User: The target is an enoyl-CoA hydratase from unclassified Acidobacteriota, possibly just one domain of it. What site does this 90-residue minibinder cover?

Target: MAVDGAALGGGFELVMMADVLLASERASFGQPEIRLGFFAPVAVVRLPALVGPARATEIVCSGRTYTAEEMHRYGLVAKVVPSSELGQALESTLDDLRRASPLIMRMNVRMLKRLGGRPFAETLPAAEEAFLRELMATEDVREGIASFFEKRRPQWRNR

Starting binder: SLLVNLIPKDVPGPDLLTGLFELDVEAVTDDAEEVIEDVVDLLEEYLRLVGIDMTVILRVKDPKGNRYRVVSEFKDGKLVIKSLEVRRNQ

Folding the sequences together gives this model.
Amino acid sequence: MAVDGAALGGGFELVMMADVLLASERASFGQPEIRLGFFAPVAVVRLPALVGPARATEIVCSGRTYTAEEMHRYGLVAKVVPSSELGQALESTLDDLRRASPLIMRMNVRMLKRLGGRPFAETLPAAEEAFLRELMATEDVREGIASFFEKRRPQWRNR
Amino acid sequence: SLLVNLIPKDVPGPDLLTGLFELDVEAVTDDAEEVIEDVVDLLEEYLRLVGIDMTVILRVKDPKGNRYRVVSEFKDGKLVIKSLEVRRNQ
């Protein structure tokens, strides 16, 4: 996702559901709900895993508006660019990700979402099992290994 | 999908008073169906956490200037497309 304007309240909650977030320099973010006498339930649950508990507390308890650069420093925004370059930056990011097998990429992201933020001792065995049983059984992982040693571009079959 | 092929200008929250959620998106790819599916999936995931029935209006503009208007209803944990209108750029 790339944001070129204000993402506030429920809008901020929506953008924090994205897996990769880019922003222009004019983008802004915030959870003003505390100033209206309630709190943002999705933000309270999501933000600690995204920016850490101290910064998450500041965001939801202050109700202030943050700049794209501040959210980049907090680790929520992967990259900040001028508004005129935002489409190109997003396209470049997508091109980088398209170089991988679509199947392997979906498995990788699913594991990041399912296992991320959980205790290490509980999550490493699950990631290892997925690596051994699911990933290593694909044709694309074999193509990836073969293409690397043969110094050629991989030909993904998404299986 | 993980990867979002879009640039929203502003990302407003749902309007809890009217039960309406409007979103304007510029796609960076010509595959508007993939973009629409990705955004609908993201909205469904979010709206399940919110837990309030909503009408969602998604407007997409592709790189060729084609415009898509998708009206969806979120109810019972599902976001179901009710209409999709296409206005092609000439």

Advisor: It covers a largely hydrophobic surface comprising the target's N-terminal strand, the nearby helix carrying Leu14 and Met17, and a later helix carrying Leu90, Leu94 and Leu97. All structures and binding effects described here are computed, not measured.

User: What does p.Leu6Met+p.Leu43Val do? Binder Leu6 pairs its backbone with target Ala2, and binder Leu43 rests on target Leu14.

Advisor: Predicted affinity is higher, and this mutant becomes the parent. Met6 keeps the pairing and adds packing on target Met1, while Val43 only grazes target Leu14. The flexible methionine may fit better beside the strand, though neither substitution is tested alone.

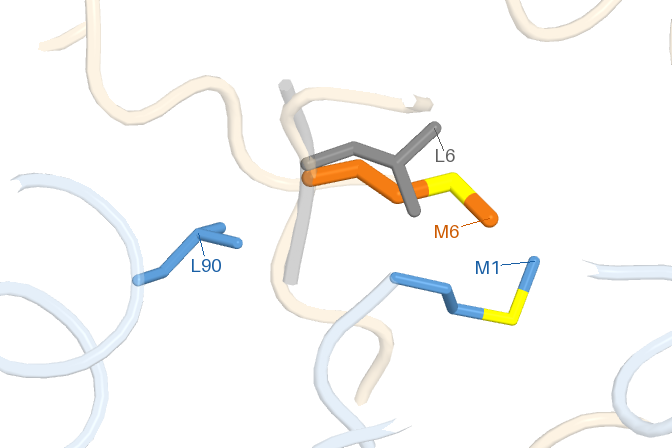
Substitution p.Leu6Met near target Met1 and Leu90, with the old side chain gray, the new one orange and target residues blue. Only one of the repeated predictions is pictured each time, with dashes for its possible hydrogen bonds; only those that persist from model to model count as bonds in the text.

User: And p.Tyr46Ile? Binder Tyr46 hydrogen-bonds to target Glu13 and packs against target Glu13, Leu14, Met17 and Val42.

Advisor: Predicted binding is much weaker, with no reliable placement of the binder. Isoleucine probably lacks the reach to span this patch, and it has no hydroxyl for the glutamate.

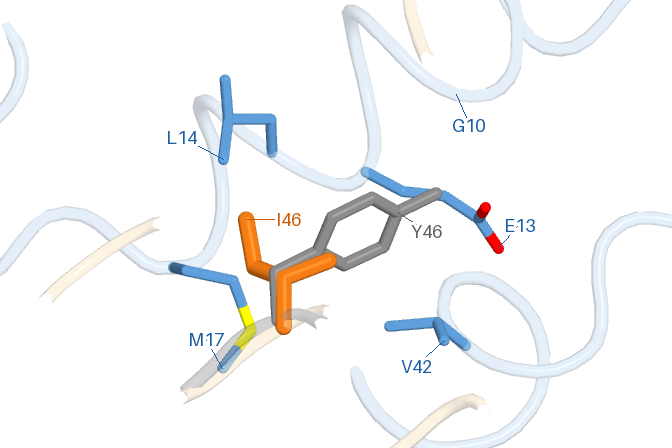
Substitution p.Tyr46Ile, overlaid on the parent's pose, with target Glu13, Leu14, Met17 and Val42.

User: What about p.Pro14Leu+p.Thr29Arg? Binder Pro14 lies against target Gly10, and binder Thr29 brushes target Arg98.

Advisor: The pair is predicted to impair binding, and the pose is uncertain. Losing proline may loosen the loop, or the new arginine may repel target Arg98.

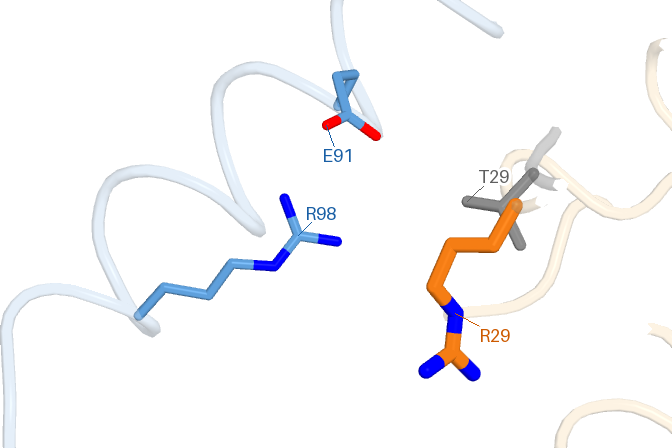
Substitution p.Thr29Arg with target Glu91 and Arg98.

User: How does p.Val11Tyr+p.Leu42Met fare? Binder Val11 makes a backbone hydrogen bond with target Ala6 and nestles among target Ala7, Gly11 and Val15. Binder Leu42 touches target Leu14 and Met17.

Advisor: Predicted affinity is lower, and no dependable binding mode emerges. Tyrosine may be too bulky for the space valine fills, although Met42 could also contribute.

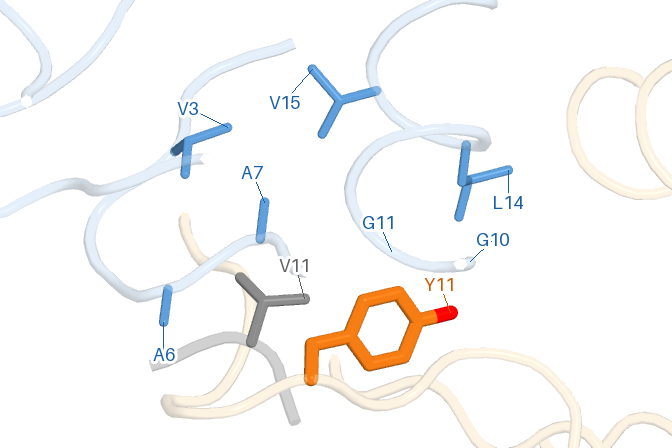
Substitution p.Val11Tyr among target Ala6, Ala7, Gly11 and Val15.

User: What of p.Pro14Glu+p.Leu49Ile? Binder Pro14 meets target Gly10, and binder Leu49 sits on target Met17 and Val42.

Advisor: This is predicted to be harmful, leaving the binder's position unclear. The loop may again miss its rigid proline, or isoleucine's branching near the backbone may fit poorly in the helix.

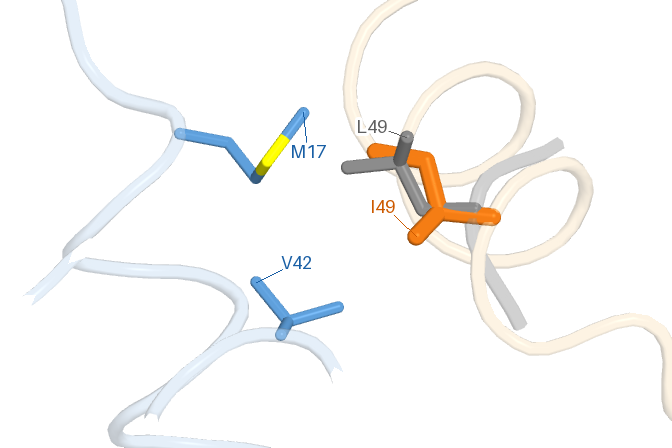
Substitution p.Leu49Ile with target Met17 and Val42.

User: And p.Tyr46Ile+p.Val50Trp? Binder Tyr46 covers the patch around target Glu13, and binder Val50 scarcely reaches target Val42.

Advisor: Predicted binding is far weaker, without a trustworthy pose. Ile46 alone already carries a large predicted penalty, and a nearby tryptophan does not appear to compensate.

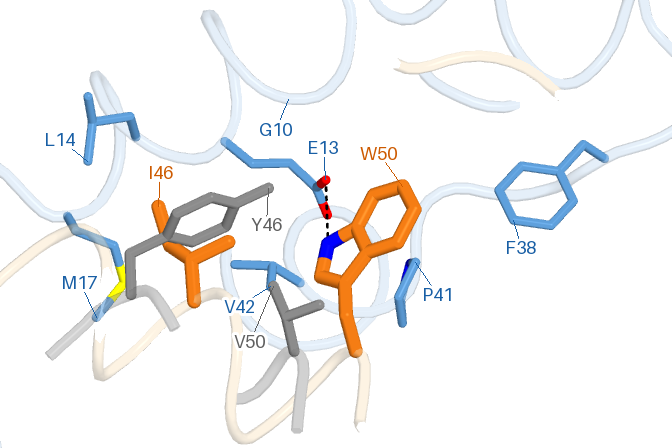
Substitutions p.Tyr46Ile+p.Val50Trp with target Glu13, Leu14, Met17, Phe38 and Val42.

User: What happens with p.Pro8Val+p.Leu49Met? Binder Pro8 packs on target Ala2 and Val3 and pairs its backbone with target Asp4. Binder Leu49 contacts target Met17 and Val42.

Advisor: They are predicted to improve binding greatly, and both enter the parent. Val8 keeps the bond to target Asp4 and the packing on target Val3, adding a backbone hydrogen bond with target Ala2. Met49 retains leucine's partners. Valine suits strands and has the backbone NH that proline lacks, so better pairing is plausible, but Met49's share cannot be separated.

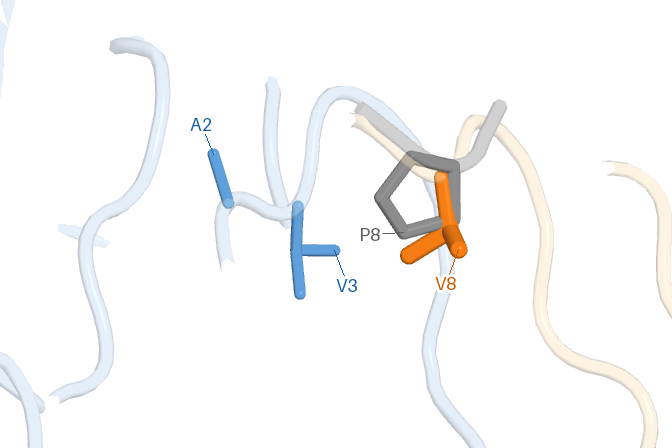
Substitution p.Pro8Val beside target Ala2 and Val3.

User: What about p.Lys9Asn+p.Tyr46Asn? Binder Lys9 forms a salt bridge with target Asp4 and backbone bonds with target Gly5 and Ala6, and lies near the like-charged target Arg26. Binder Tyr46 fills its usual patch.

Advisor: Predicted affinity is lower. Asn9 keeps only the bond to target Gly5. Asn46 hydrogen-bonds to the backbone of target Glu13 and touches target Leu14, but no longer reaches target Met17 or Val42. Both the lost charge pair and the reduced packing may matter.

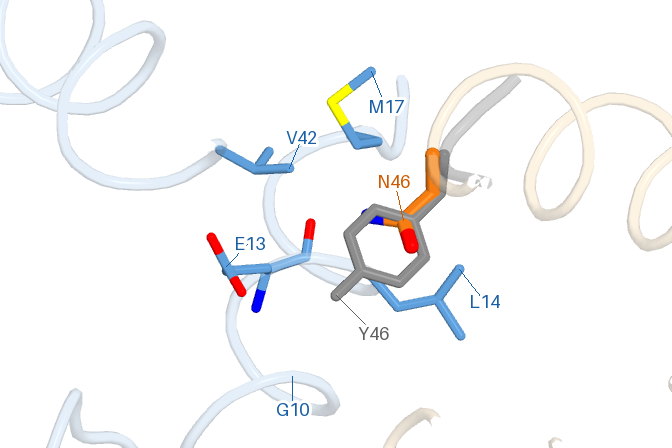
Substitution p.Tyr46Asn with target Glu13, Leu14, Met17 and Val42.

User: And p.Met6Tyr+p.Tyr46Met? Binder Met6 packs on target Met1 and pairs with target Ala2, while binder Tyr46 stretches from target Gly10 to Val42.

Advisor: This mutant is predicted to be very harmful. Tyr6 preserves methionine's contacts, but Met46 touches only target Glu13 and Leu14, without the hydrogen bond. That makes position 46 the likelier cause, though it is not isolated here.

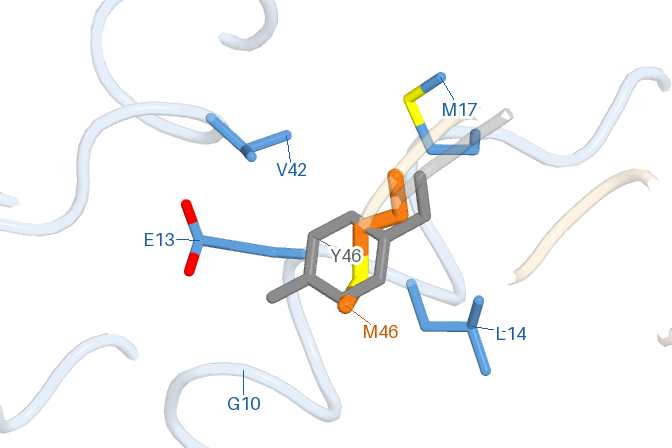
Substitution p.Tyr46Met with target Glu13, Leu14, Met17 and Val42.

User: What does p.Ala32Ile do? Binder Ala32 lies in a helix and has no consistent target contact.

Advisor: It is predicted to be helpful and joins the parent. Ile32 has no consistent contact either, while binder Leu3 gains packing on target Ala18, and binder Lys9 on target Asp4. The contacts do not directly explain the gain, which may come from within the binder's fold.

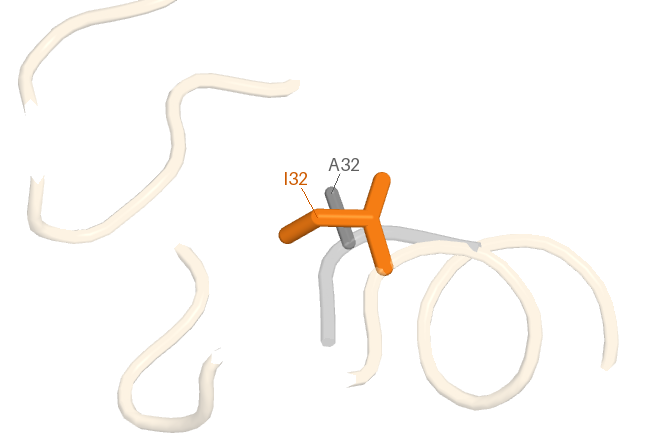
Substitution p.Ala32Ile, with no target residue close enough to draw.

User: How about p.Leu3Phe+p.Gly13Leu? Binder Leu3 makes a backbone bond with target Met1 and touches target Ala18. Binder Gly13 skims target Gly10 and Gly11.

Advisor: Predicted affinity is much lower. Phe3 moves onto target Asp19, Val20, Leu94, Leu97, Met105 and Val109, giving up the backbone bond, and binder Leu2 and Val4 lose contacts. Leu13 touches target Gly9. The ring may displace the binder's N-terminus, or the loop may need glycine's flexibility.

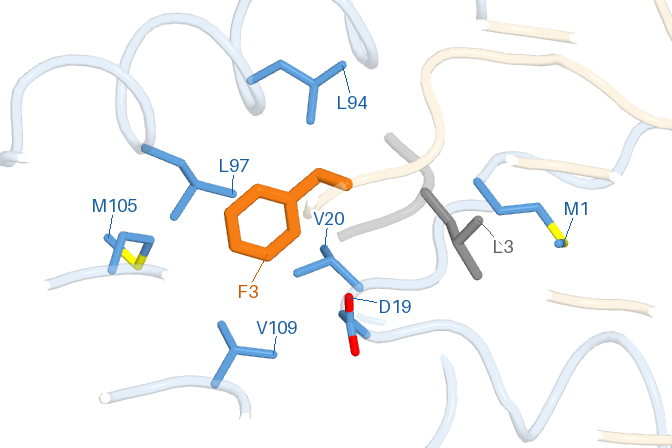
Substitution p.Leu3Phe with target Met1, Val20, Leu94, Leu97 and Val109.

User: And p.Gly13Gln+p.Phe21Leu? Binder Gly13 lies lightly against target Gly10 and Gly11, and binder Phe21 packs on target Leu14.

Advisor: Together they are predicted to impair binding. Gln13 meets target Gly10, but Leu21 has no lasting target contact. Binder Val11 loses its backbone bond with target Leu8, and binder Tyr46 its packing on target Met17. A disturbed loop or poorer coverage of target Leu14 could be responsible.

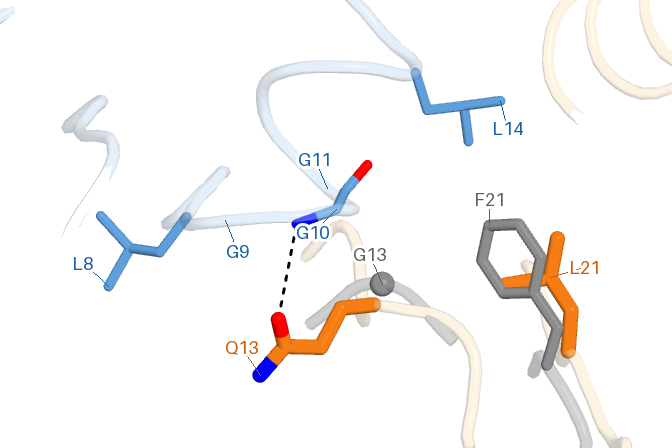
Substitutions p.Gly13Gln+p.Phe21Leu with target Leu8, Gly10, Gly11 and Leu14.

User: What about p.Leu42Phe alone? Binder Leu42 rests on target Leu14 and Met17.

Advisor: Predicted binding is weaker. Phe42 keeps those partners and adds target Met1 and Ala18, the very residues binder Leu3 now loses. The ring probably crowds the binder's N-terminus out of place.

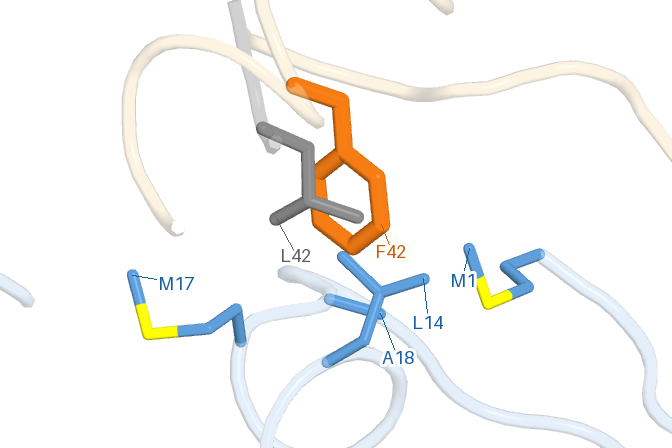
Substitution p.Leu42Phe with target Met1, Leu14, Met17 and Ala18.

User: And p.Tyr46Phe? Binder Tyr46 hydrogen-bonds to target Glu13 and packs on target Gly10, Glu13, Leu14, Met17 and Val42.

Advisor: Predicted affinity is lower. Phe46 retains most of the packing but loses the hydrogen bond and target Gly10, and the binder's N-terminal contacts shift. Since only the hydroxyl is removed, a ring alone appears insufficient.

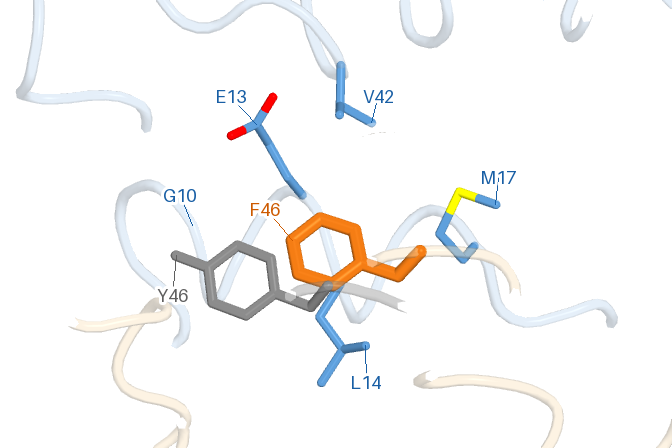
Substitution p.Tyr46Phe with target Gly10, Glu13, Leu14, Met17 and Val42.

User: What does p.Leu23Asn do? Binder Leu23 reaches from a strand to target Leu14.

Advisor: It is predicted to be harmful. Asn23 hardly touches target Leu14, and its polar amide is probably a poor partner for that hydrophobic side chain.

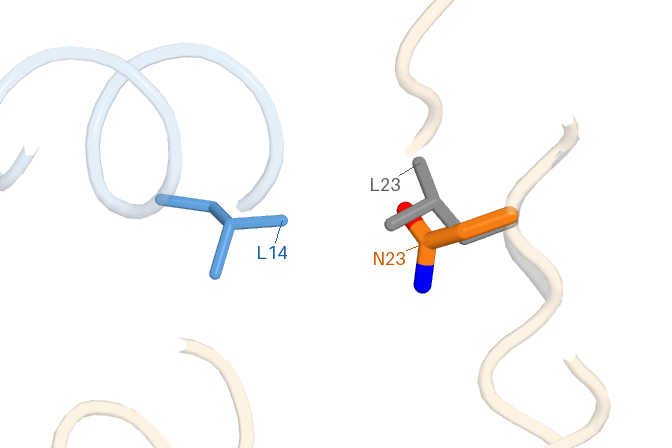
Substitution p.Leu23Asn beside target Leu14.

User: And p.Val43Ile? In the current parent, binder Val43 also packs on target Leu14.

Advisor: It is predicted to be harmless, but brings no clear gain, so valine stays. Ile43 only brushes target Leu14, suggesting that this contact is peripheral.

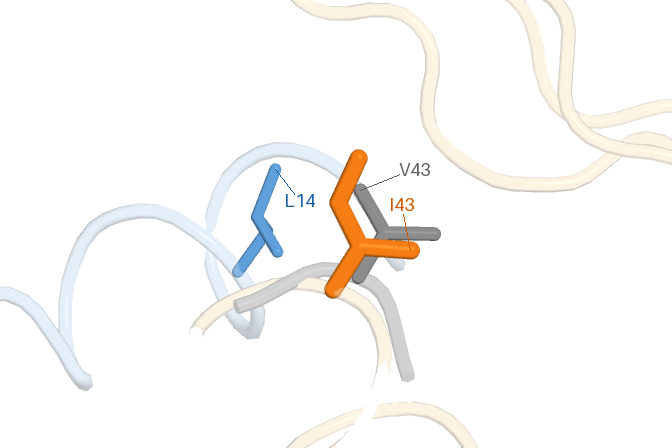
Substitution p.Val43Ile beside target Leu14.

User: What about p.Val8Asn+p.Val11Gly? Binder Val8 pairs with target Ala2 and Asp4 and packs on target Met1 and Val3. Binder Val11 pairs with target Ala6 and Leu8 and packs on target Ala7, Gly11 and Val15.

Advisor: Predicted binding is far weaker, and the binder cannot be placed reliably. Both substitutions remove hydrophobic packing and favor an extended backbone less than valine does, so either could undermine the pairing.

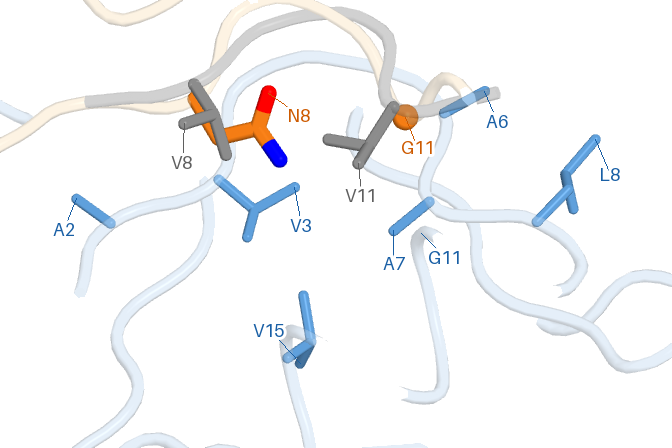
Substitutions p.Val8Asn+p.Val11Gly with target Ala2, Val3, Ala7, Gly11 and Val15.

User: And p.Leu2Ala+p.Val28Thr? Binder Leu2 contacts target Asp19, Leu97 and Val109, and binder Val28 contacts target Leu90.

Advisor: The pair is predicted to impair binding. Ala2 keeps only target Val109, Thr28 grazes target Leu90, and the binder's N-terminus rearranges. A new salt bridge between binder Glu45 and target Lys113 apparently fails to offset the lost hydrophobic packing.

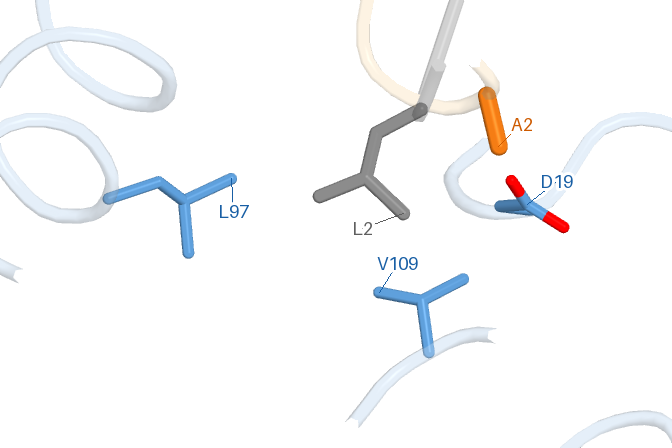
Substitution p.Leu2Ala with target Asp19, Leu97 and Val109.

User: Which design comes out best overall?

Advisor: The parent carrying p.Leu6Met+p.Pro8Val+p.Ala32Ile+p.Leu43Val+p.Leu49Met. Its predicted affinity is much higher than the starting binder's, and its interface is confidently modelled.

Final binder: SLLVNMIVKDVPGPDLLTGLFELDVEAVTDDIEEVIEDVVDLVEEYLRMVGIDMTVILRVKDPKGNRYRVVSEFKDGKLVIKSLEVRRNQ

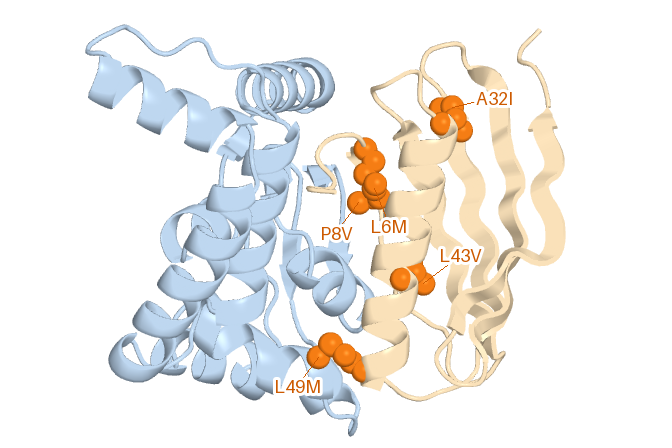
The whole final complex, with the target pale blue, the binder pale orange and side chains that differ from the start as orange spheres.

User: So what does this target want from a binder?

Advisor: The predictions favor backbone pairing along the target's N-terminal strand and loop, through binder Met6, Val8, Lys9 and Val11, with compact, strand-friendly valines at positions 8 and 11. They also favor hydrophobic cover over target Leu14 and Met17 from binder Phe21, Leu23, Leu42 and Met49. Binder Tyr46 stands out, supplying both a ring for that patch and a hydroxyl for target Glu13. Binder Leu2, Leu3 and Val28 add aliphatic packing at the edges, position 43 accepts valine or isoleucine, and isoleucine is preferred to alanine at 32, away from the interface.

The predictions argue against replacing binder Tyr46, making position 23 polar or putting phenylalanine at 42. Less certainly, because these substitutions come in pairs, they discourage aromatic bulk at binder positions 3 and 11, stripping the valines from 8 and 11, and replacing binder Gly13 or Pro14. Extra contacts appear to offer little when they displace neighbors that already fit.